Fitting a nanobody to a cupin barrel protein

How can a binder grip a surface that mixes oily side chains with charged ones? The site on this Cupin 2 conserved barrel domain-containing protein, from Bacteria candidate phyla, poses that problem. Nonpolar groups gain from being covered, while charges and backbone edges need partners to replace the water they lose.

Target sequence: MPYKLTKNTDVPKADKFGISLAVYSDIGDCGFVIVETQTGHNQEFYDVASTYHYIVLEGNGSFFLDDEEVPVEKGDHVSILPNTRIYYQGKMKLVLITNPAWKAENEVETKPTVW

Starting nanobody: QVQLVESGGGLVQAGDSLRLSCAASGRTSSVYAYAWFRQAPGKEREFVAAILSKGSLKYYADSVRGRFTISKDNAKNTVNLRMNSLKSEDTAIYYCAAGLSRDHLSILKPEAVDYWGQGTQVTVSS

Predicted starting complex, target first:
Amino acid sequence: MPYKLTKNTDVPKADKFGISLAVYSDIGDCGFVIVETQTGHNQEFYDVASTYHYIVLEGNGSFFLDDEEVPVEKGDHVSILPNTRIYYQGKMKLVLITNPAWKAENEVETKPTVW
Amino acid sequence: QVQLVESGGGLVQAGDSLRLSCAASGRTSSVYAYAWFRQAPGKEREFVAAILSKGSLKYYADSVRGRFTISKDNAKNTVNLRMNSLKSEDTAIYYCAAGLSRDHLSILKPEAVDYWGQGTQVTVSS
Repeated sequence: MPYKLTKNTDVPKADKFGISLAVYSDIGDCGFVIVETQTGHNQEFYDVASTYHYIVLEGNGSFFLDDEEVPVEKGDHVSILPNTRIYYQGKMKLVLITNPAWKAENEVETKPTVW
Repeated sequence: QVQLVESGGGLVQAGDSLRLSCAASGRTSSVYAYAWFRQAPGKEREFVAAILSKGSLKYYADSVRGRFTISKDNAKNTVNLRMNSLKSEDTAIYYCAAGLSRDHLSILKPEAVDYWGQGTQVTVSS
């Protein structure tokens, strides 16, 4: 089929580091995730291969990117190149697109964050 | 070749907690993800929880999210399932599973599991 519908009710759900994830399987080169959090991503990490695109669907907060605070609100998009340290804080719902699709071996955890 | 041995099952009362352990041995460096499945009498084996070998990403079935916690002890090479607020519906044989596929979502499907443990019985009385 030239398309794939994935119903949210069928999407695998994951949890890590203060965030909840709905992880969609894809038919292309990108990963697609809905992120929900009450507090933020409480582990600093970077990805050695993928560009991360976040779109804020609900709420507001701050991304911390190589220690620079980047405030965000509903409707904002932030693009993050590989090898950039990331964590974030806030009550938010986000779309995350990873290009290429996320692989566990490409993610490096650096240190836990405290808020 | 990976061997998985479960322990920690038993009979408990509804509302109790229980901790299952899975000891992994053999060529564990090839394992991409570990999971727990369960099978109640007359039902098919169903996914419960999964953790990637690197230990950061954890998946849960909707029926156990918020009650169960999967974790991995890399030093002991064990995968643990802490089960809180147990219900009679949680009664089942619990199986440890290991997957070699680098598609991290494949471990969620029993037909894609590469290695199974023998299972451990959990019985929750009302």

Residues are numbered sequentially along each chain, not by an antibody scheme. All structures and binding outcomes here are computed predictions, with no measurement behind them. Each trial edits the best nanobody so far, called the incumbent, and is compared with it.

Problem: In trial 1, what does H104→Y do in CDR3?

Solution: It is predicted to be deleterious. Binder H104 rests against target W102, but the tyrosine variant has no reliable placement, so its contacts cannot explain the result. The starting design stays.

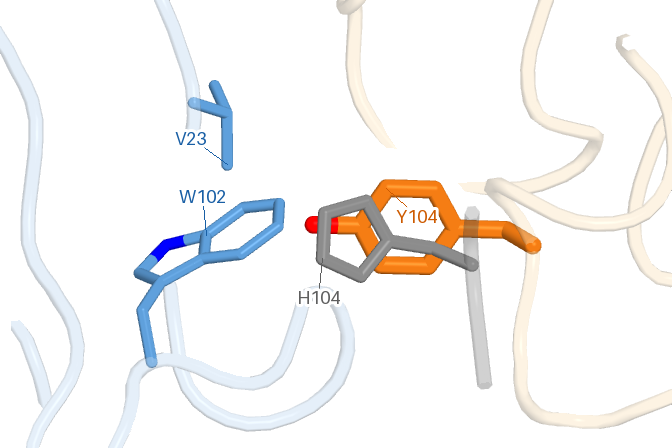
H104→Y near target V23 and W102, with the old side chain gray, the new one orange and target residues blue. The close-ups each come from a single predicted structure, whose polar contacts are dashed; the text counts only contacts that most of the models share.

Problem: Trial 2 combines K54→I/L57→W/L108→F, the first two in CDR2 and the last in CDR3. How does it fare?

Solution: The set is predicted to stabilize the complex greatly, and all three edits enter the incumbent. Binder K54 only grazes target A104 and E105, whereas isoleucine settles against them. At 57, tryptophan keeps leucine's contacts with target K16 and W102, gives up A14, and reaches F17 and L21. F108 covers target P12, as leucine did.

Elsewhere, the backbone of binder G55 gains a hydrogen bond to target K16, and binder D62 meets target T9 and K13. Binder S56 loses target F17 and E109, and binder K58 loses its backbone bond to target D15. Better nonpolar burial plausibly outweighs these losses, though this trial cannot divide the credit.

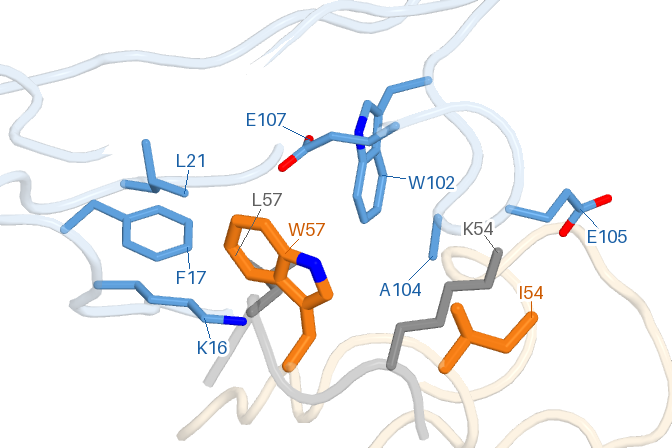
L57→W and K54→I beside target K16, F17, L21, W102, A104 and E105.

Problem: What follows from S56→D in CDR2 in trial 3?

Solution: This edit is expected to help, and it is carried forward. Serine and aspartate both merely brush target K16, so the contacts do not account for the gain. Attraction between the new carboxylate and the lysine is one possibility.

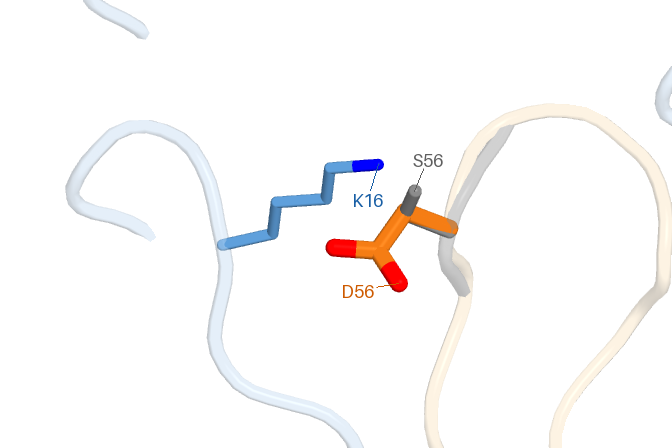
S56→D beside target K16.

Problem: How does the incumbent respond to W57→F/L105→R/F108→L in trial 4?

Solution: The combination is predicted to be strongly deleterious and is dropped. No dependable pose emerges. The edits shrink the side chains covering target L21, W102 and P12, and put a charge where binder L105 meets target S25. Any of these could be responsible.

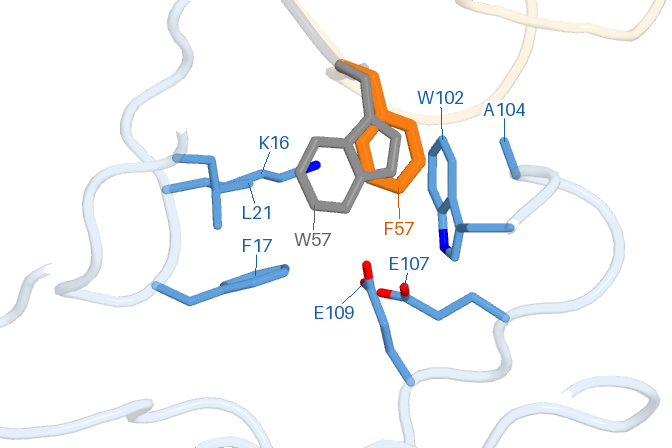
W57→F laid onto the earlier design's pose, near target K16, F17, L21 and W102.

Problem: Trial 5 makes I54→V/L105→P/F108→Y. What is the effect?

Solution: Together they are predicted to be neutral, so the incumbent stands. The shorter V54 keeps target A104 but loses E105. P105 trades target S25 for P12 and V23, while Y108 still covers target P12 and adds a hydrogen bond to S25. Gains and losses may cancel, or each may matter little.

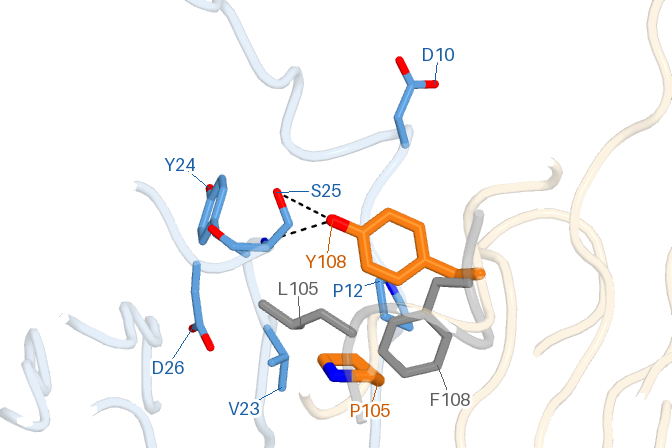
F108→Y and L105→P near target P12, V23 and S25.

Problem: What about Y32→M/Y59→D/F108→Y, spanning all three CDRs, in trial 6?

Solution: These edits are expected to hurt badly, and none is kept. The variant cannot be placed with confidence. Methionine lacks the hydroxyl of binder Y32, which hydrogen-bonds to target E105. Aspartate brings a charge to where binder Y59 lies over nonpolar target P12, A14 and V23. Since F108→Y was part of a neutral set, suspicion falls mainly on the other two.

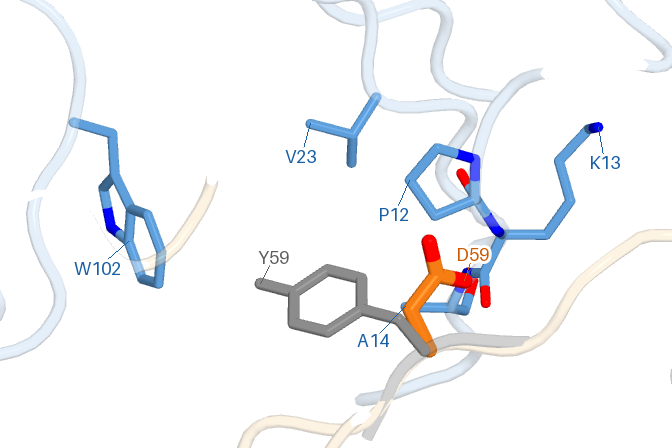
Y59→D laid onto the earlier design's pose, near target P12, A14 and V23.

Problem: In trial 7, what does Y59→T do alone in CDR2?

Solution: It is predicted to destabilize the complex severely, and tyrosine stays. Although no trustworthy pose remains to inspect, threonine is probably too short to span target P12, A14 and V23 as the ring does.

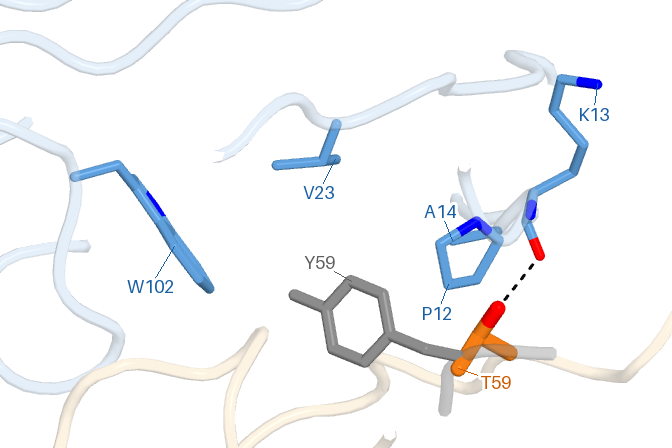
Y59→T near target P12, A14 and V23.

Problem: Trial 8 restores the original leucine with W57→L. What happens?

Solution: The reversion is predicted to be highly deleterious and is rejected. Leucine touches target A14, K16, L21 and W102 but lets go of F17, and the binder shifts. Binder Y32 and G55 lose their hydrogen bonds to target E105 and K16, and binder F47 leaves target P12. New contacts with target V11, K13 and V23 apparently do not compensate. This isolates W57 as important to the incumbent, perhaps because its broad ring holds the neighbors in position.

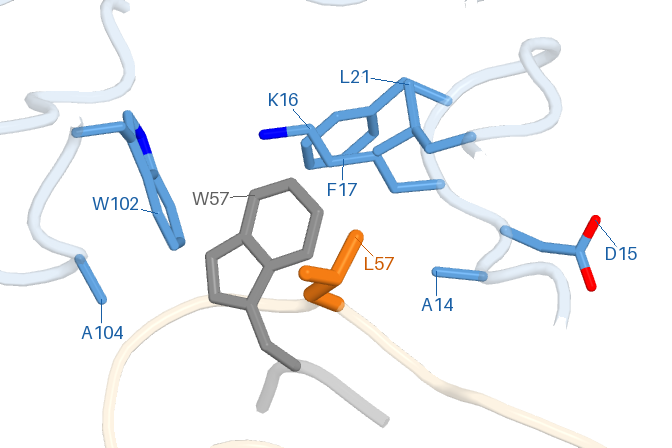
W57→L among target A14, K16, F17, L21 and W102.

Problem: Where does I54→T/Y59→W/R102→K lead in trial 9?

Solution: A large destabilization is predicted, with no credible pose, and the incumbent is unchanged. Threonine makes binder position 54 more polar beside target A104, and tryptophan adds bulk over target P12, A14 and V23. Lysine keeps the charge of binder R102 in CDR3 but may not reproduce its salt bridge with target E105. These effects cannot be separated.

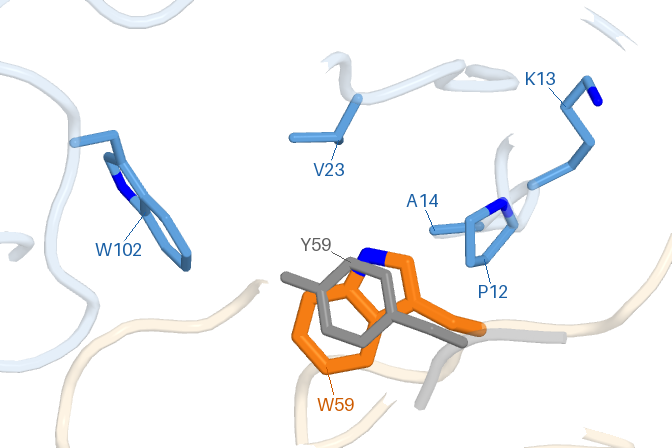
Y59→W near target P12, A14 and V23.

Problem: How does W57→I fare in trial 10?

Solution: It is expected to hurt greatly, so tryptophan remains. Isoleucine retains target W102 but loses K16, F17 and L21. Binder F47 again leaves target P12, and binder G55 loses its bond to target K16. Being hydrophobic seems insufficient here without the size and shape of the indole.

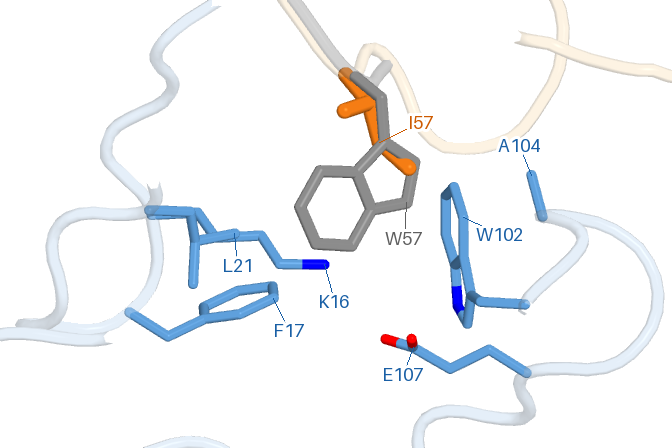
W57→I near target K16, F17, L21 and W102.

Problem: Trial 11 introduces I54→A/G55→D/L105→P. What results?

Solution: The trio is predicted to be very deleterious and is discarded. Its placement is uncertain. Alanine removes most of the side chain that meets target A104 and E105, and aspartate replaces the glycine whose backbone bonds to target K16. L105→P, which alters the residue against target S25, appeared in the neutral trial 5, making the CDR2 edits likelier causes.

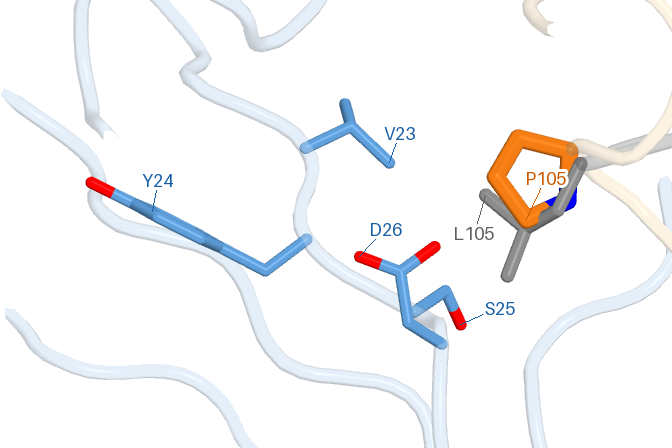
L105→P near target V23, Y24, S25 and D26.

Problem: What does Y59→V do in trial 12?

Solution: Valine is predicted to destabilize the complex sharply and is not adopted. As with threonine, no pose is reliable. Valine has a similar shape but is wholly nonpolar, so the shared trouble is probably lost reach across target P12, A14 and V23.

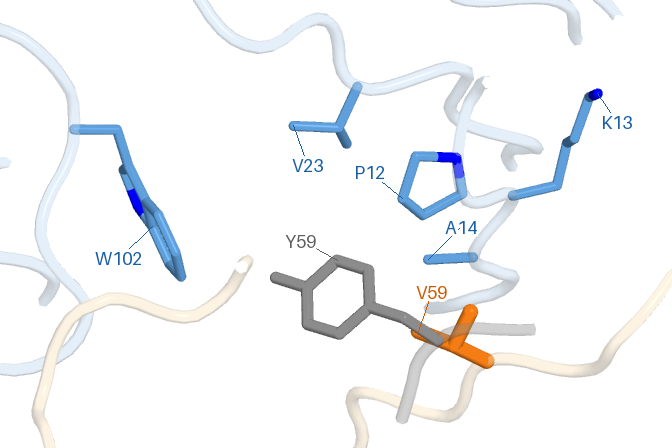
Y59→V near target P12, A14 and V23.

Problem: Trial 13 adds a methyl group with G55→A. What is the outcome?

Solution: The edit is expected to hurt a great deal, and glycine is retained. The variant finds no convincing pose. Binder G55 bonds to target K16 through its backbone, and glycine allows backbone angles that other residues resist. Both alanine and the earlier aspartate may therefore distort the loop.

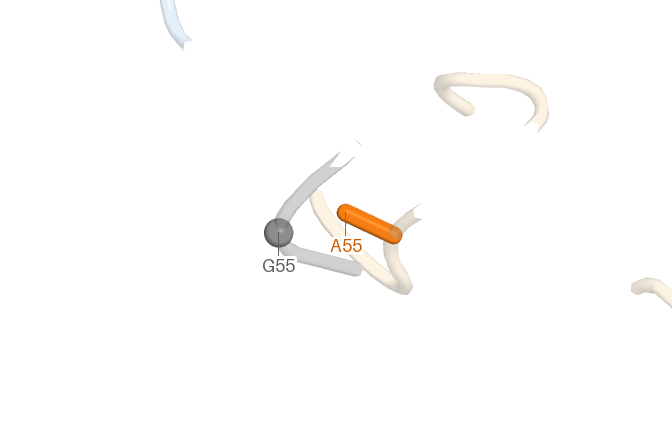
G55→A laid onto the earlier design's pose, with no target residue close enough to draw.

Problem: In trial 14, what comes of D56→W?

Solution: It is predicted to be strongly deleterious, so aspartate stays. The slight touch on target K16 disappears, and tryptophan finds no lasting partner. Binder L105 gains target W102, but binder W57 loses target L21, and the hydrogen bonds from binder Y32 to target E105 and from binder G55 to target K16 vanish. The bulky ring may disturb CDR2 while burying little itself.

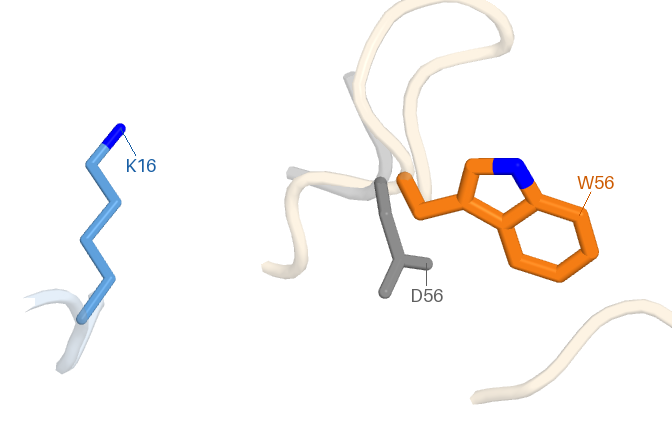
D56→W beside target K16.

Problem: How does W57→Y compare in trial 15?

Solution: It is expected to hurt, though less than leucine or isoleucine, and is not kept. Tyrosine holds target W102, meets A104 and E107, and hydrogen-bonds to E107. However, it abandons target K16, F17 and L21, and the backbone bond from binder G55 is lost. The new contacts seem to repay only part of that cost.

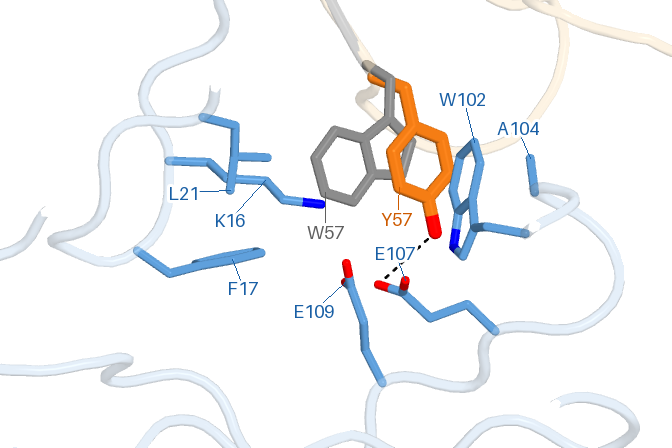
W57→Y among target K16, F17, L21, W102, A104 and E107.

Problem: Trial 16 applies H104→Y to the present incumbent. What does it do?

Solution: Here it is predicted to be beneficial, and it is kept. Histidine touches target W102, while the larger tyrosine also reaches V23, plausibly covering more nonpolar surface. Binder Y32 also settles against target E105. The same edit was predicted to hurt in trial 1, so its value evidently depends on the edits adopted since.

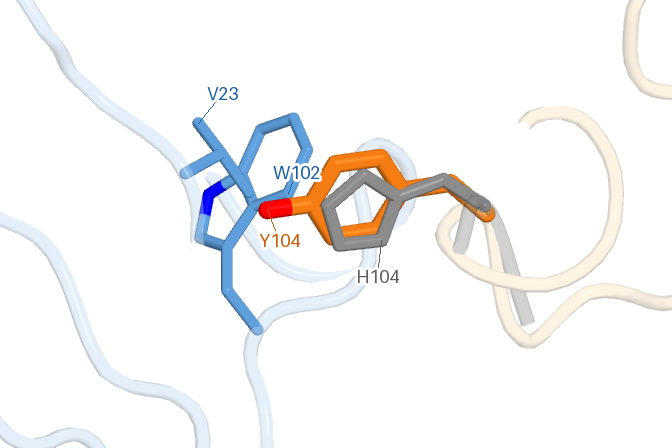
H104→Y beside target V23 and W102.

The best design overall carries K54→I/S56→D/L57→W/H104→Y/L108→F. It has a confidently modelled interface and is predicted to form a far more stable complex than the starting nanobody.

Final nanobody: QVQLVESGGGLVQAGDSLRLSCAASGRTSSVYAYAWFRQAPGKEREFVAAILSIGDWKYYADSVRGRFTISKDNAKNTVNLRMNSLKSEDTAIYYCAAGLSRDYLSIFKPEAVDYWGQGTQVTVSS

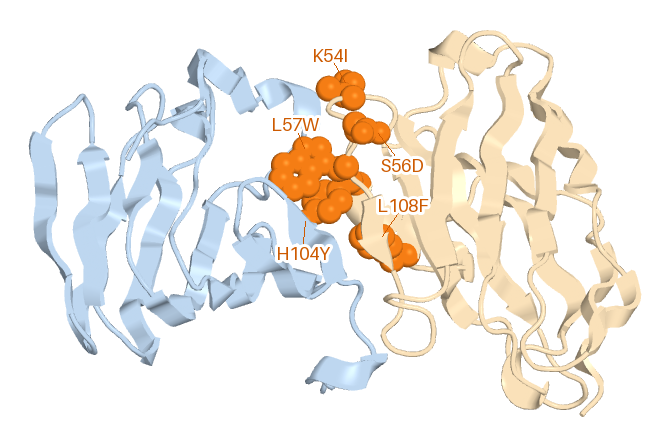
The whole final complex, with the target pale blue, the binder pale orange and side chains that differ from the start as orange spheres.

What does this target want? The predictions favor aromatic cover for its nonpolar patches: binder W57 against target K16, F17, L21 and W102, binder Y59 across target P12, A14 and V23, and, in this background, binder Y104 over target V23 and W102. They also favor glycine at binder position 55 and aspartate at 56. Binder positions 54, 105 and 108 look more flexible, since valine, proline and tyrosine are tolerated there together.

Polar partners complete the modelled interface, although none is tested alone. Binder Y32 and R102 engage target E105, binder D62 and R65 form salt bridges with target K13 and D15 respectively, and binder Y60 pairs its backbone with that of target K13. The predictions argue against smaller side chains at binder positions 57 and 59, even a methyl at 55, and tryptophan at 56.